The C-terminal cupin domain of a quercetin 2,3-dioxygenase domain-containing protein from Saccharicrinis fermentans poses a mixed chemical problem. Its strand edges offer backbone groups that need hydrogen-bond partners, while the surface between them mixes aromatic rings and methionines with nearby charges. A binder has to cover the oily parts without cutting polar groups off from both water and partners.

Target sequence: MWIYQDAWFNQGYFDKGVKINYLTHKQNNGVYLMVIEGSIQIAGEVLYKRDAIGITQAQNIQIKAQSECRLLLMETPMNW

Starting minibinder, 70 residues: MEITRAKVENMADAFEFMVKLMAKNSGKRKPKVIVFKAEDEELQKNKEEFREALKSAFKKNGFDVEIIFV

Structure prediction before any mutation:
């Protein structure tokens, strides 16, 4: 039996002050973000280059670019 | 909402961070194919490198999976 799982892999480049609302594609998915360049505010945390965060149990995730930034974001299922 | 934070040295380290959290929070079933939806042109140009790094990170954590970027 094949078990397929959909996932999402995104990069984004944002100017300072930009606010992003990331909506997960499924209710129980996890979101994993790495800051490649710059800094952001997310989930009450401040992340800089070489910081990563995993967020579960959330459908709308707000990200604010604290500086001009480049981000990697992955979304995966959690209920395999 | 539940959060986990870490320092990562590079892209492969970030993939392993993700996979370890997935393994910790996943159910009893193990996937065989994971299809990543990726619209970014830079990502598509490097997709083979990313596929191998992701597959390696999954393998290190007990998942023998095929990774497909679409």
């Amino acid at each position: 039996m094949w078990i397929y799982q959909d996932a999402w892999f995104n990069q984004g480049y944002f100017d300072k002050g930009v606010k992003i609302n990331y909506l997960t594609h499924k209710q129980n998915n996890g979101v994993y973000l790495m800051v490649i360049e710059g800094s952001i505010q997310i989930a009450g945390e401040v992340l800089y280059k070489r910081d990563a965060i995993g967020i579960t149990q959330a459908q709308n995730i707000q990200i604010k670019a604290q500086s001009e930034c480049r981000l990697l974001l992955m979304e995966t299922p959690m209920n395999w | 909402m539940e959060i986990t934070r870490a320092k990562v040295e590079n892209m492969a380290d970030a993939f392993e961070f993700m996979v370890k959290l997935m393994a910790k929070n996943s159910g009893k079933r193990k996937p065989k194919v994971i299809v990543f939806k990726a619209e970014d042109e830079e990502l598509q140009k490097n997709k083979e490198e990313f596929r191998e790094a992701l597959k390696s990170a999954f393998k290190k954590n007990g998942f023998d999976v095929e990774i497909i970027f679409v």

All structures and binding effects described here are computed, and none is measured. Each mutant carries one or more replacements in the binder and is compared with the incumbent, the best design so far, from which it is made.

## Mutant 1

What happens when N25E, R29Q and F58L are made together?

Result: The modelled interaction gets weaker. Binder positions 25, in the first helix, and 29, in a loop, still lie against target Met78 and Trp80 respectively, while position 58 in the second helix loses a glancing contact with Trp80. The more negative charge or the missing ring could be responsible.

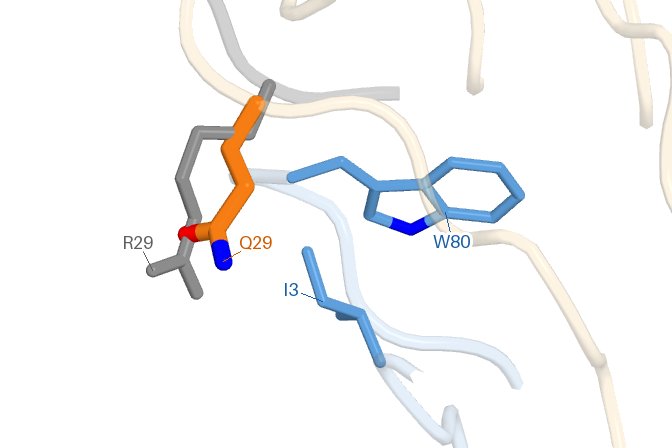
R29Q near target Ile3 and Trp80, with the old side chain gray, the new one orange and target residues blue. Dashes in these pictures mark polar contacts in a single prediction; a bond that most other predictions lack is treated as absent in the text.

## Mutant 2

Does shortening an acidic loop side chain with E9D matter?

Result: The prediction is essentially unchanged. Glutamate and aspartate carry the same charge, and both only graze target Arg50.

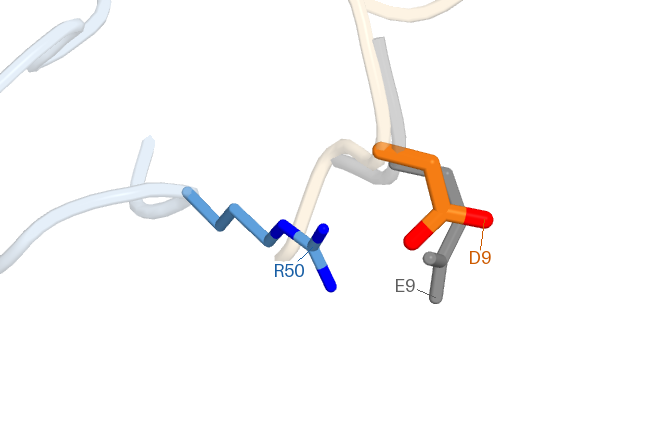
E9D beside target Arg50.

## Mutant 3

How do R5K in the first strand and I34K in the second fare?

Result: The pair comes out behind in the prediction. Binder Lys5 keeps arginine's salt bridge to target Glu45 but loses the one to Asp51. Binder Lys34 still meets target Trp80 and adds hydrogen bonds to Gln5 and Thr76. These may not repay the cost of placing a charge where isoleucine packs, though either replacement could be at fault.

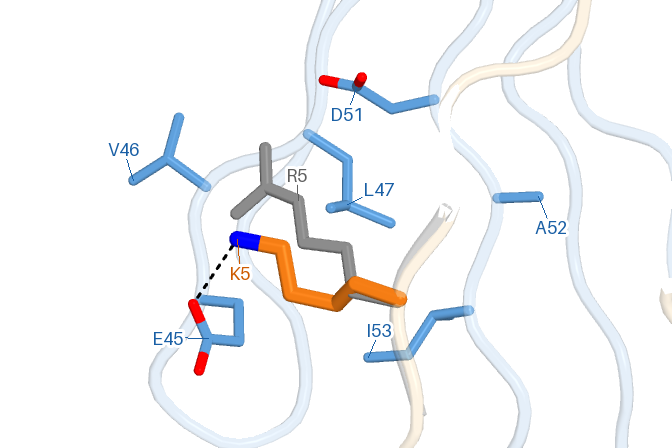
R5K among target Glu45, Val46, Leu47, Asp51 and Ile53.

## Mutant 4

What follows from P31G, in the loop before the second strand?

Result: The modelled interaction gets stronger, and P31G is carried forward. Binder Pro31 rests on target Trp80, whereas Gly31 makes a backbone hydrogen bond with target Ile3. Glycine has the amide hydrogen and flexibility that proline lacks, which probably lets the strand pairing extend.

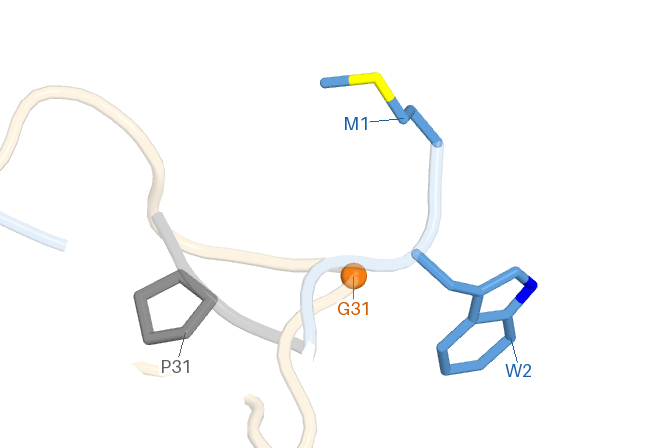
P31G near target Met1 and Trp2, with the old binder laid onto the new pose.

## Mutant 5

F15Y adds a hydroxyl to a ring in the first helix. What is the effect?

Result: This mutant falls far behind in the prediction. The ring still contacts target Phe9 and Met74, but binder Gly31 loses its backbone bond to target Ile3. A plausible cause is that the hydroxyl enters an oily environment with no hydrogen-bond partner.

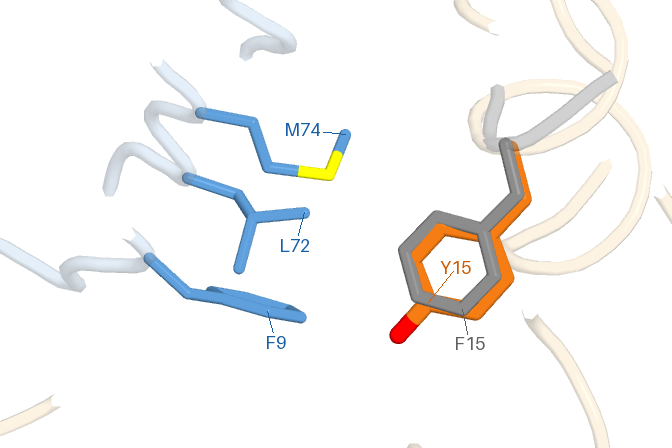
F15Y with target Phe9, Leu72 and Met74.

## Mutant 6

What does R5K do alone?

Result: It comes out level in the prediction and is not kept. Lysine gives up the links to target Asp51, Val46 and Leu47, retains the Glu45 salt bridge and leans on Ile53. That appears sufficient, which points to I34K as the likelier liability in mutant 3.

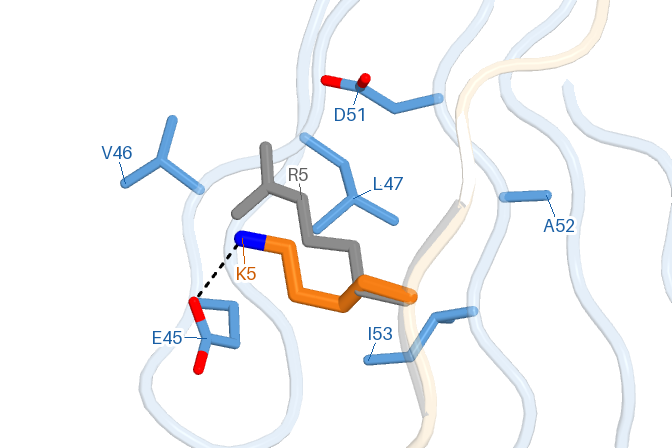
R5K with target Glu45, Val46, Leu47, Asp51 and Ile53.

## Mutant 7

How does the first strand respond to A6M?

Result: The modelled interaction gets much weaker. Binder position 6 keeps its backbone bond to target Ala52, but the longer side chain gains no contact, and the bond from binder Gly31 to target Ile3 disappears. Methionine may crowd the binder's own packing, although the contacts do not establish this.

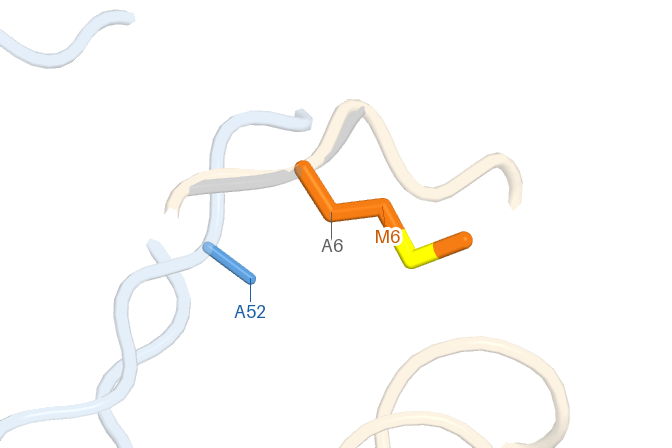
A6M next to target Ala52.

## Mutant 8

What comes of pairing L43W in the second helix with V65I in a loop?

Result: The prediction puts this mutant behind. Binder Leu43 touches target Phe9, Asn10 and Gln11, but tryptophan reaches only Phe9. Binder position 65 trades packing against target Trp80 for a faint touch on Trp2. Both larger side chains seem to fit less well, and their effects cannot be separated.

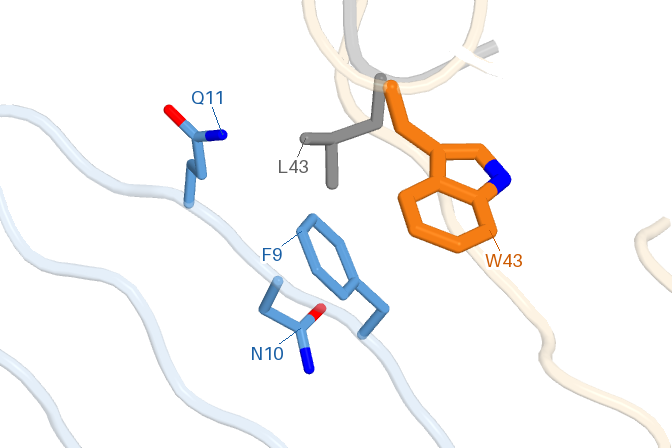
L43W beside target Phe9, Asn10 and Gln11.

## Mutant 9

Where do A14F in the first helix and K37H in the second strand leave the design?

Result: It comes out ahead in the prediction, and both replacements join the incumbent. Binder Ala14 touches only target Met34, while Phe14 also reaches Tyr32, Leu33, Ala52 and Met74. Binder His37 preserves the backbone pairing and the contact with target Trp8, exchanging a salt bridge to Asp6 for a hydrogen bond. Filling hydrophobic space is an attractive explanation, but neither replacement is tested alone.

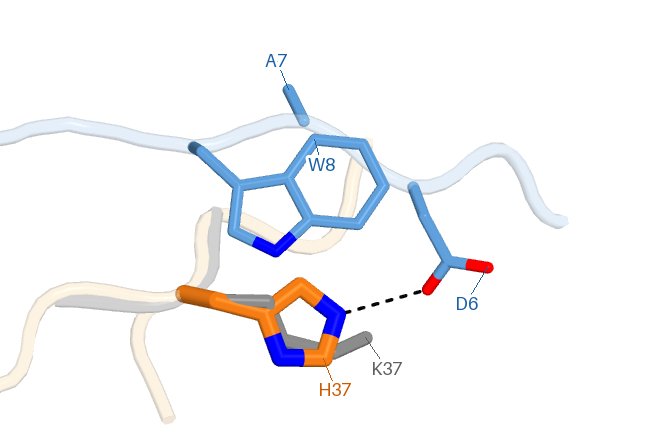
K37H with target Asp6, Ala7 and Trp8.

## Mutant 10

What does K32V do at the start of the second strand?

Result: A stronger modelled interaction makes this the new incumbent. Binder Lys32 lies against target Trp80 and bonds to its backbone, while Val32 meets target Ile3. Binder Ser26 and Lys28 gain hydrogen bonds to target Met78 and Trp80 respectively. Valine's preference for strands may help the neighboring loop settle.

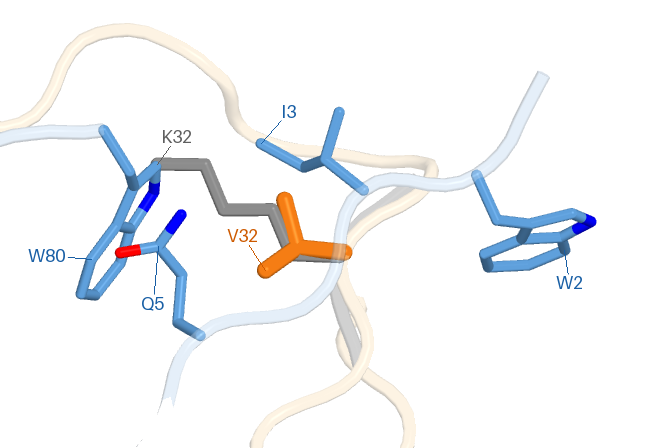
K32V among target Trp2, Ile3, Gln5 and Trp80.

## Mutant 11

V8A trims a side chain in the first strand. Does the prediction move?

Result: It stays about the same, so the incumbent stands. Alanine loses side-chain contact with target Arg50 and Ala52 but keeps Met34 and the backbone bond to Arg50, which may be what matters here.

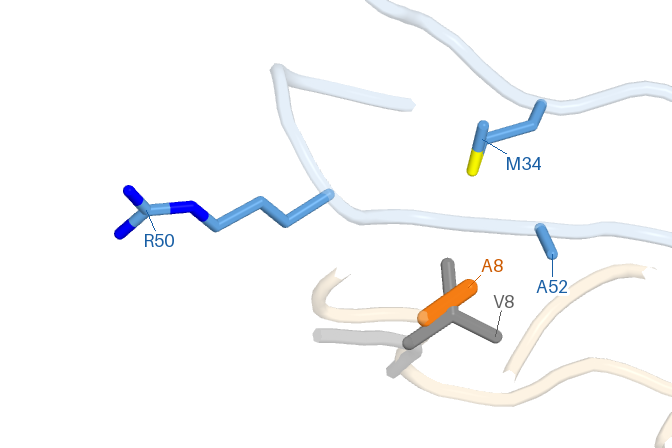
V8A with target Met34, Arg50 and Ala52.

## Mutant 12

What if two phenylalanines are exchanged, through F15I and F36H?

Result: The modelled interaction weakens. Binder Ile15 has no lasting hold on target Phe9 or Met74. In the second strand, binder His36 leaves target Met74 for Asp6 and Trp8 and pairs with the backbone of Ala7 and Phe9. These are the partners of binder His37 in the incumbent, suggesting a slipped strand. Either loss of hydrophobic packing could contribute.

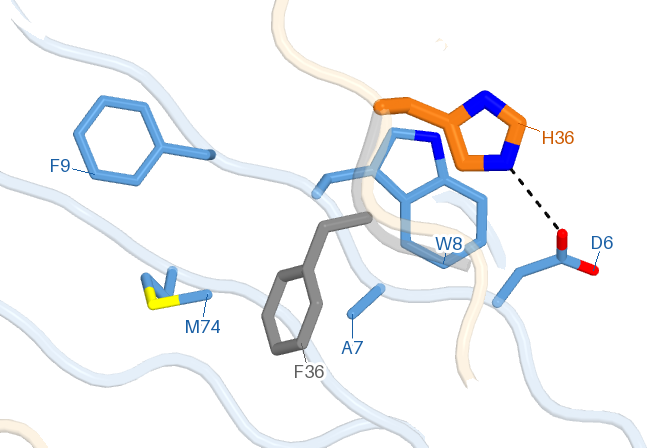
F36H near target Asp6, Ala7, Trp8, Phe9 and Met74.

## Mutant 13

How does E2Y fare at the beginning of the first strand?

Result: Mutant and incumbent are about even in the prediction. The backbone bond to target Thr56 persists, as might be expected of a contact that does not use the side chain.

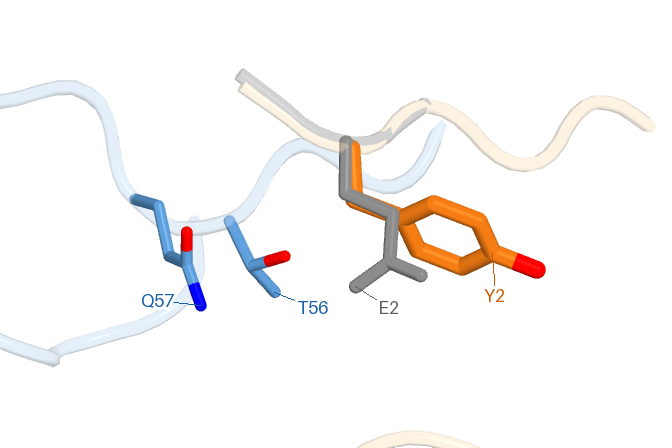
E2Y beside target Thr56 and Gln57.

## Mutant 14

What is the effect of the loop replacements N10S and S26V?

Result: The modelled interaction holds steady, and neither is kept. Binder position 10 only brushes target Met34 either way. Binder Val26 stays against target Trp80 and swaps serine's hydrogen bond to the Met78 backbone for nonpolar contact, perhaps an even trade.

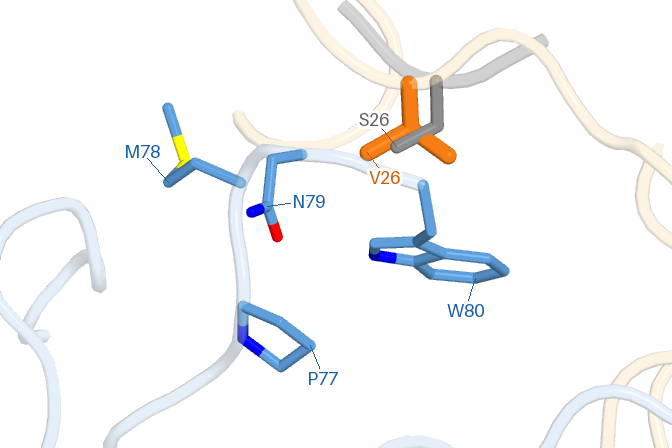
S26V with target Pro77, Met78, Asn79 and Trp80.

## Mutant 15

What happens when V8A and N10S are combined?

Result: The prediction shows no clear difference. Binder Ala8 retains target Met34 and the backbone bond to Arg50, while binder Ser10 remains at the margin, consistent with the earlier tolerance at both positions.

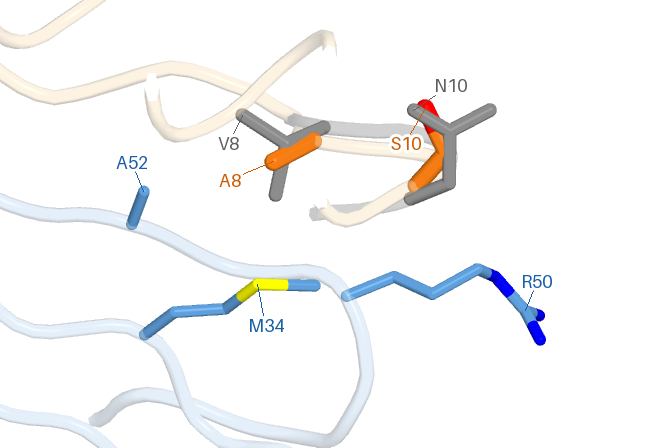
V8A and N10S near target Met34, Arg50 and Ala52.

## Mutant 16

How do the strand replacements T4Y, V8A and V35T fare together?

Result: They leave the modelled interaction much as it is, and the incumbent stays. Binder Tyr4 still pairs with target Gly54, binder Ala8 with target Arg50, and binder Thr35 with target Gln5 and Ala7. These backbone bonds apparently accommodate the new side chains.

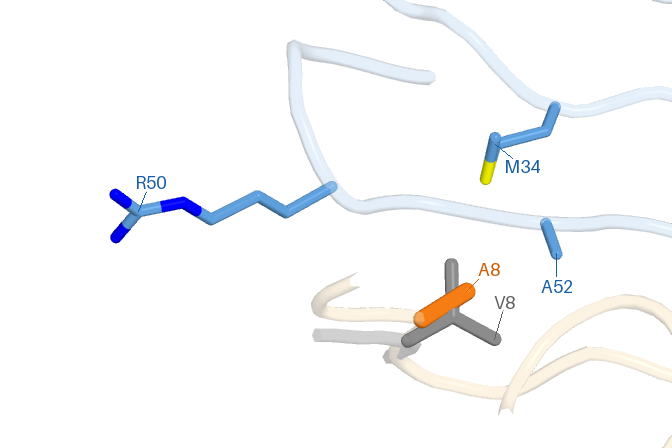
V8A against target Met34, Arg50 and Ala52.

## Mutant 17

F17Y adds a hydroxyl to another ring in the first helix. What follows?

Result: It ties with the incumbent in the prediction and is not adopted. Binder Tyr17 keeps contact with target Ala52 and Ile53 and hydrogen-bonds to the Gly54 backbone. Having a partner may offset the hydroxyl's loss of water, unlike at binder position 15.

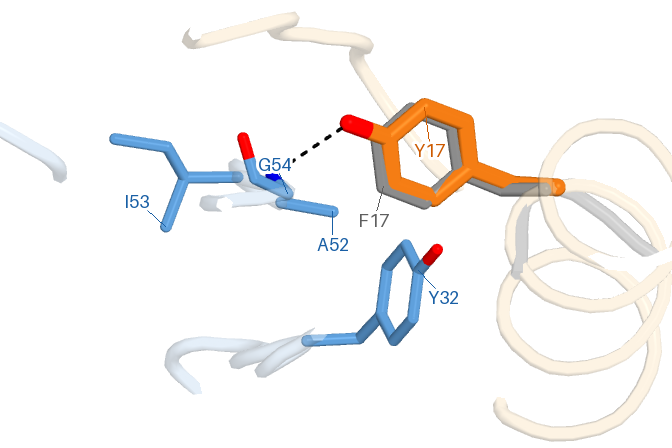
F17Y with target Tyr32, Ala52, Ile53 and Gly54.

## Mutant 18

What comes of combining T4Y, R5K and S26I?

Result: The mutant comes out ahead in the prediction, and all three are kept. Binder Tyr4 preserves the backbone bond to target Gly54, and binder Lys5 keeps the salt bridge to target Glu45 but not Asp51. Binder Ile26 gives up serine's hydrogen bond and nestles against target Met78 and Trp80. Since T4Y and R5K have each appeared in neutral mutants, isoleucine may be the difference. It is not isolated, however, and valine reaches the same residues in mutant 14 without a gain.

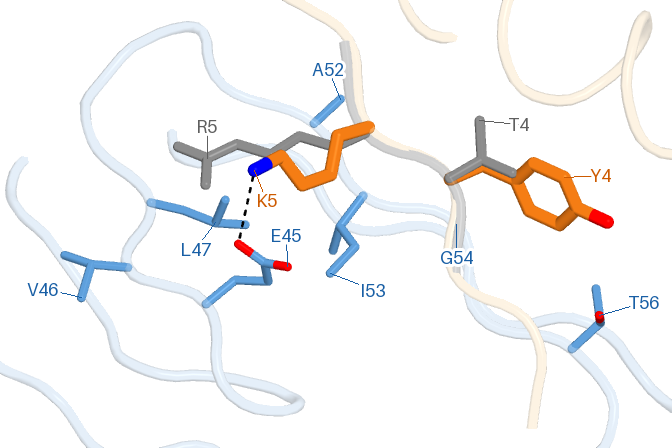
R5K and T4Y near target Glu45, Ile53, Gly54 and Thr56.

## The best design

Mutant 18 is the best overall, far ahead of the start in the prediction and with a confidently modelled interface. It carries T4Y, R5K, A14F, S26I, P31G, K32V and K37H.

Final sequence: MEIYKAKVENMADFFEFMVKLMAKNIGKRKGVVIVFHAEDEELQKNKEEFREALKSAFKKNGFDVEIIFV

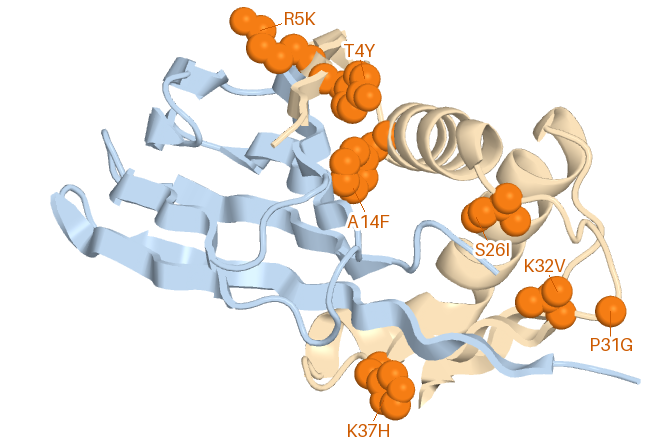
The whole final complex, with the target pale blue, the binder pale orange and side chains that differ from the start as orange spheres.

## What this target wants

The predictions favor a binder that pairs with two target strands and covers the hydrophobic surface between them. Binder positions 2, 4, 6 and 8 bond to the target backbone from Thr56 to Arg50, while binder positions 31, 33, 35 and 37 follow target Ile3 to Phe9. Glycine is preferred to proline at binder position 31, and valine to lysine at 32. Either arginine or lysine at 5 serves target Glu45.

The favored designs place binder Phe14, Phe15 and Phe36 around target Met74, and binder Leu43 on target Phe9. The best also sets aliphatic side chains at binder positions 26, 32 and 34 against target Trp80. Binder positions 2, 4, 8, 9, 10, 17 and 35 tolerate the alternatives tried.

The clearest things to avoid in the binder are methionine in place of the small Ala6 and a hydroxyl on Phe15. With less certainty, because they come with other replacements, the predictions also disfavor lysine at 34, tryptophan at 43, isoleucine at 15 and histidine at 36.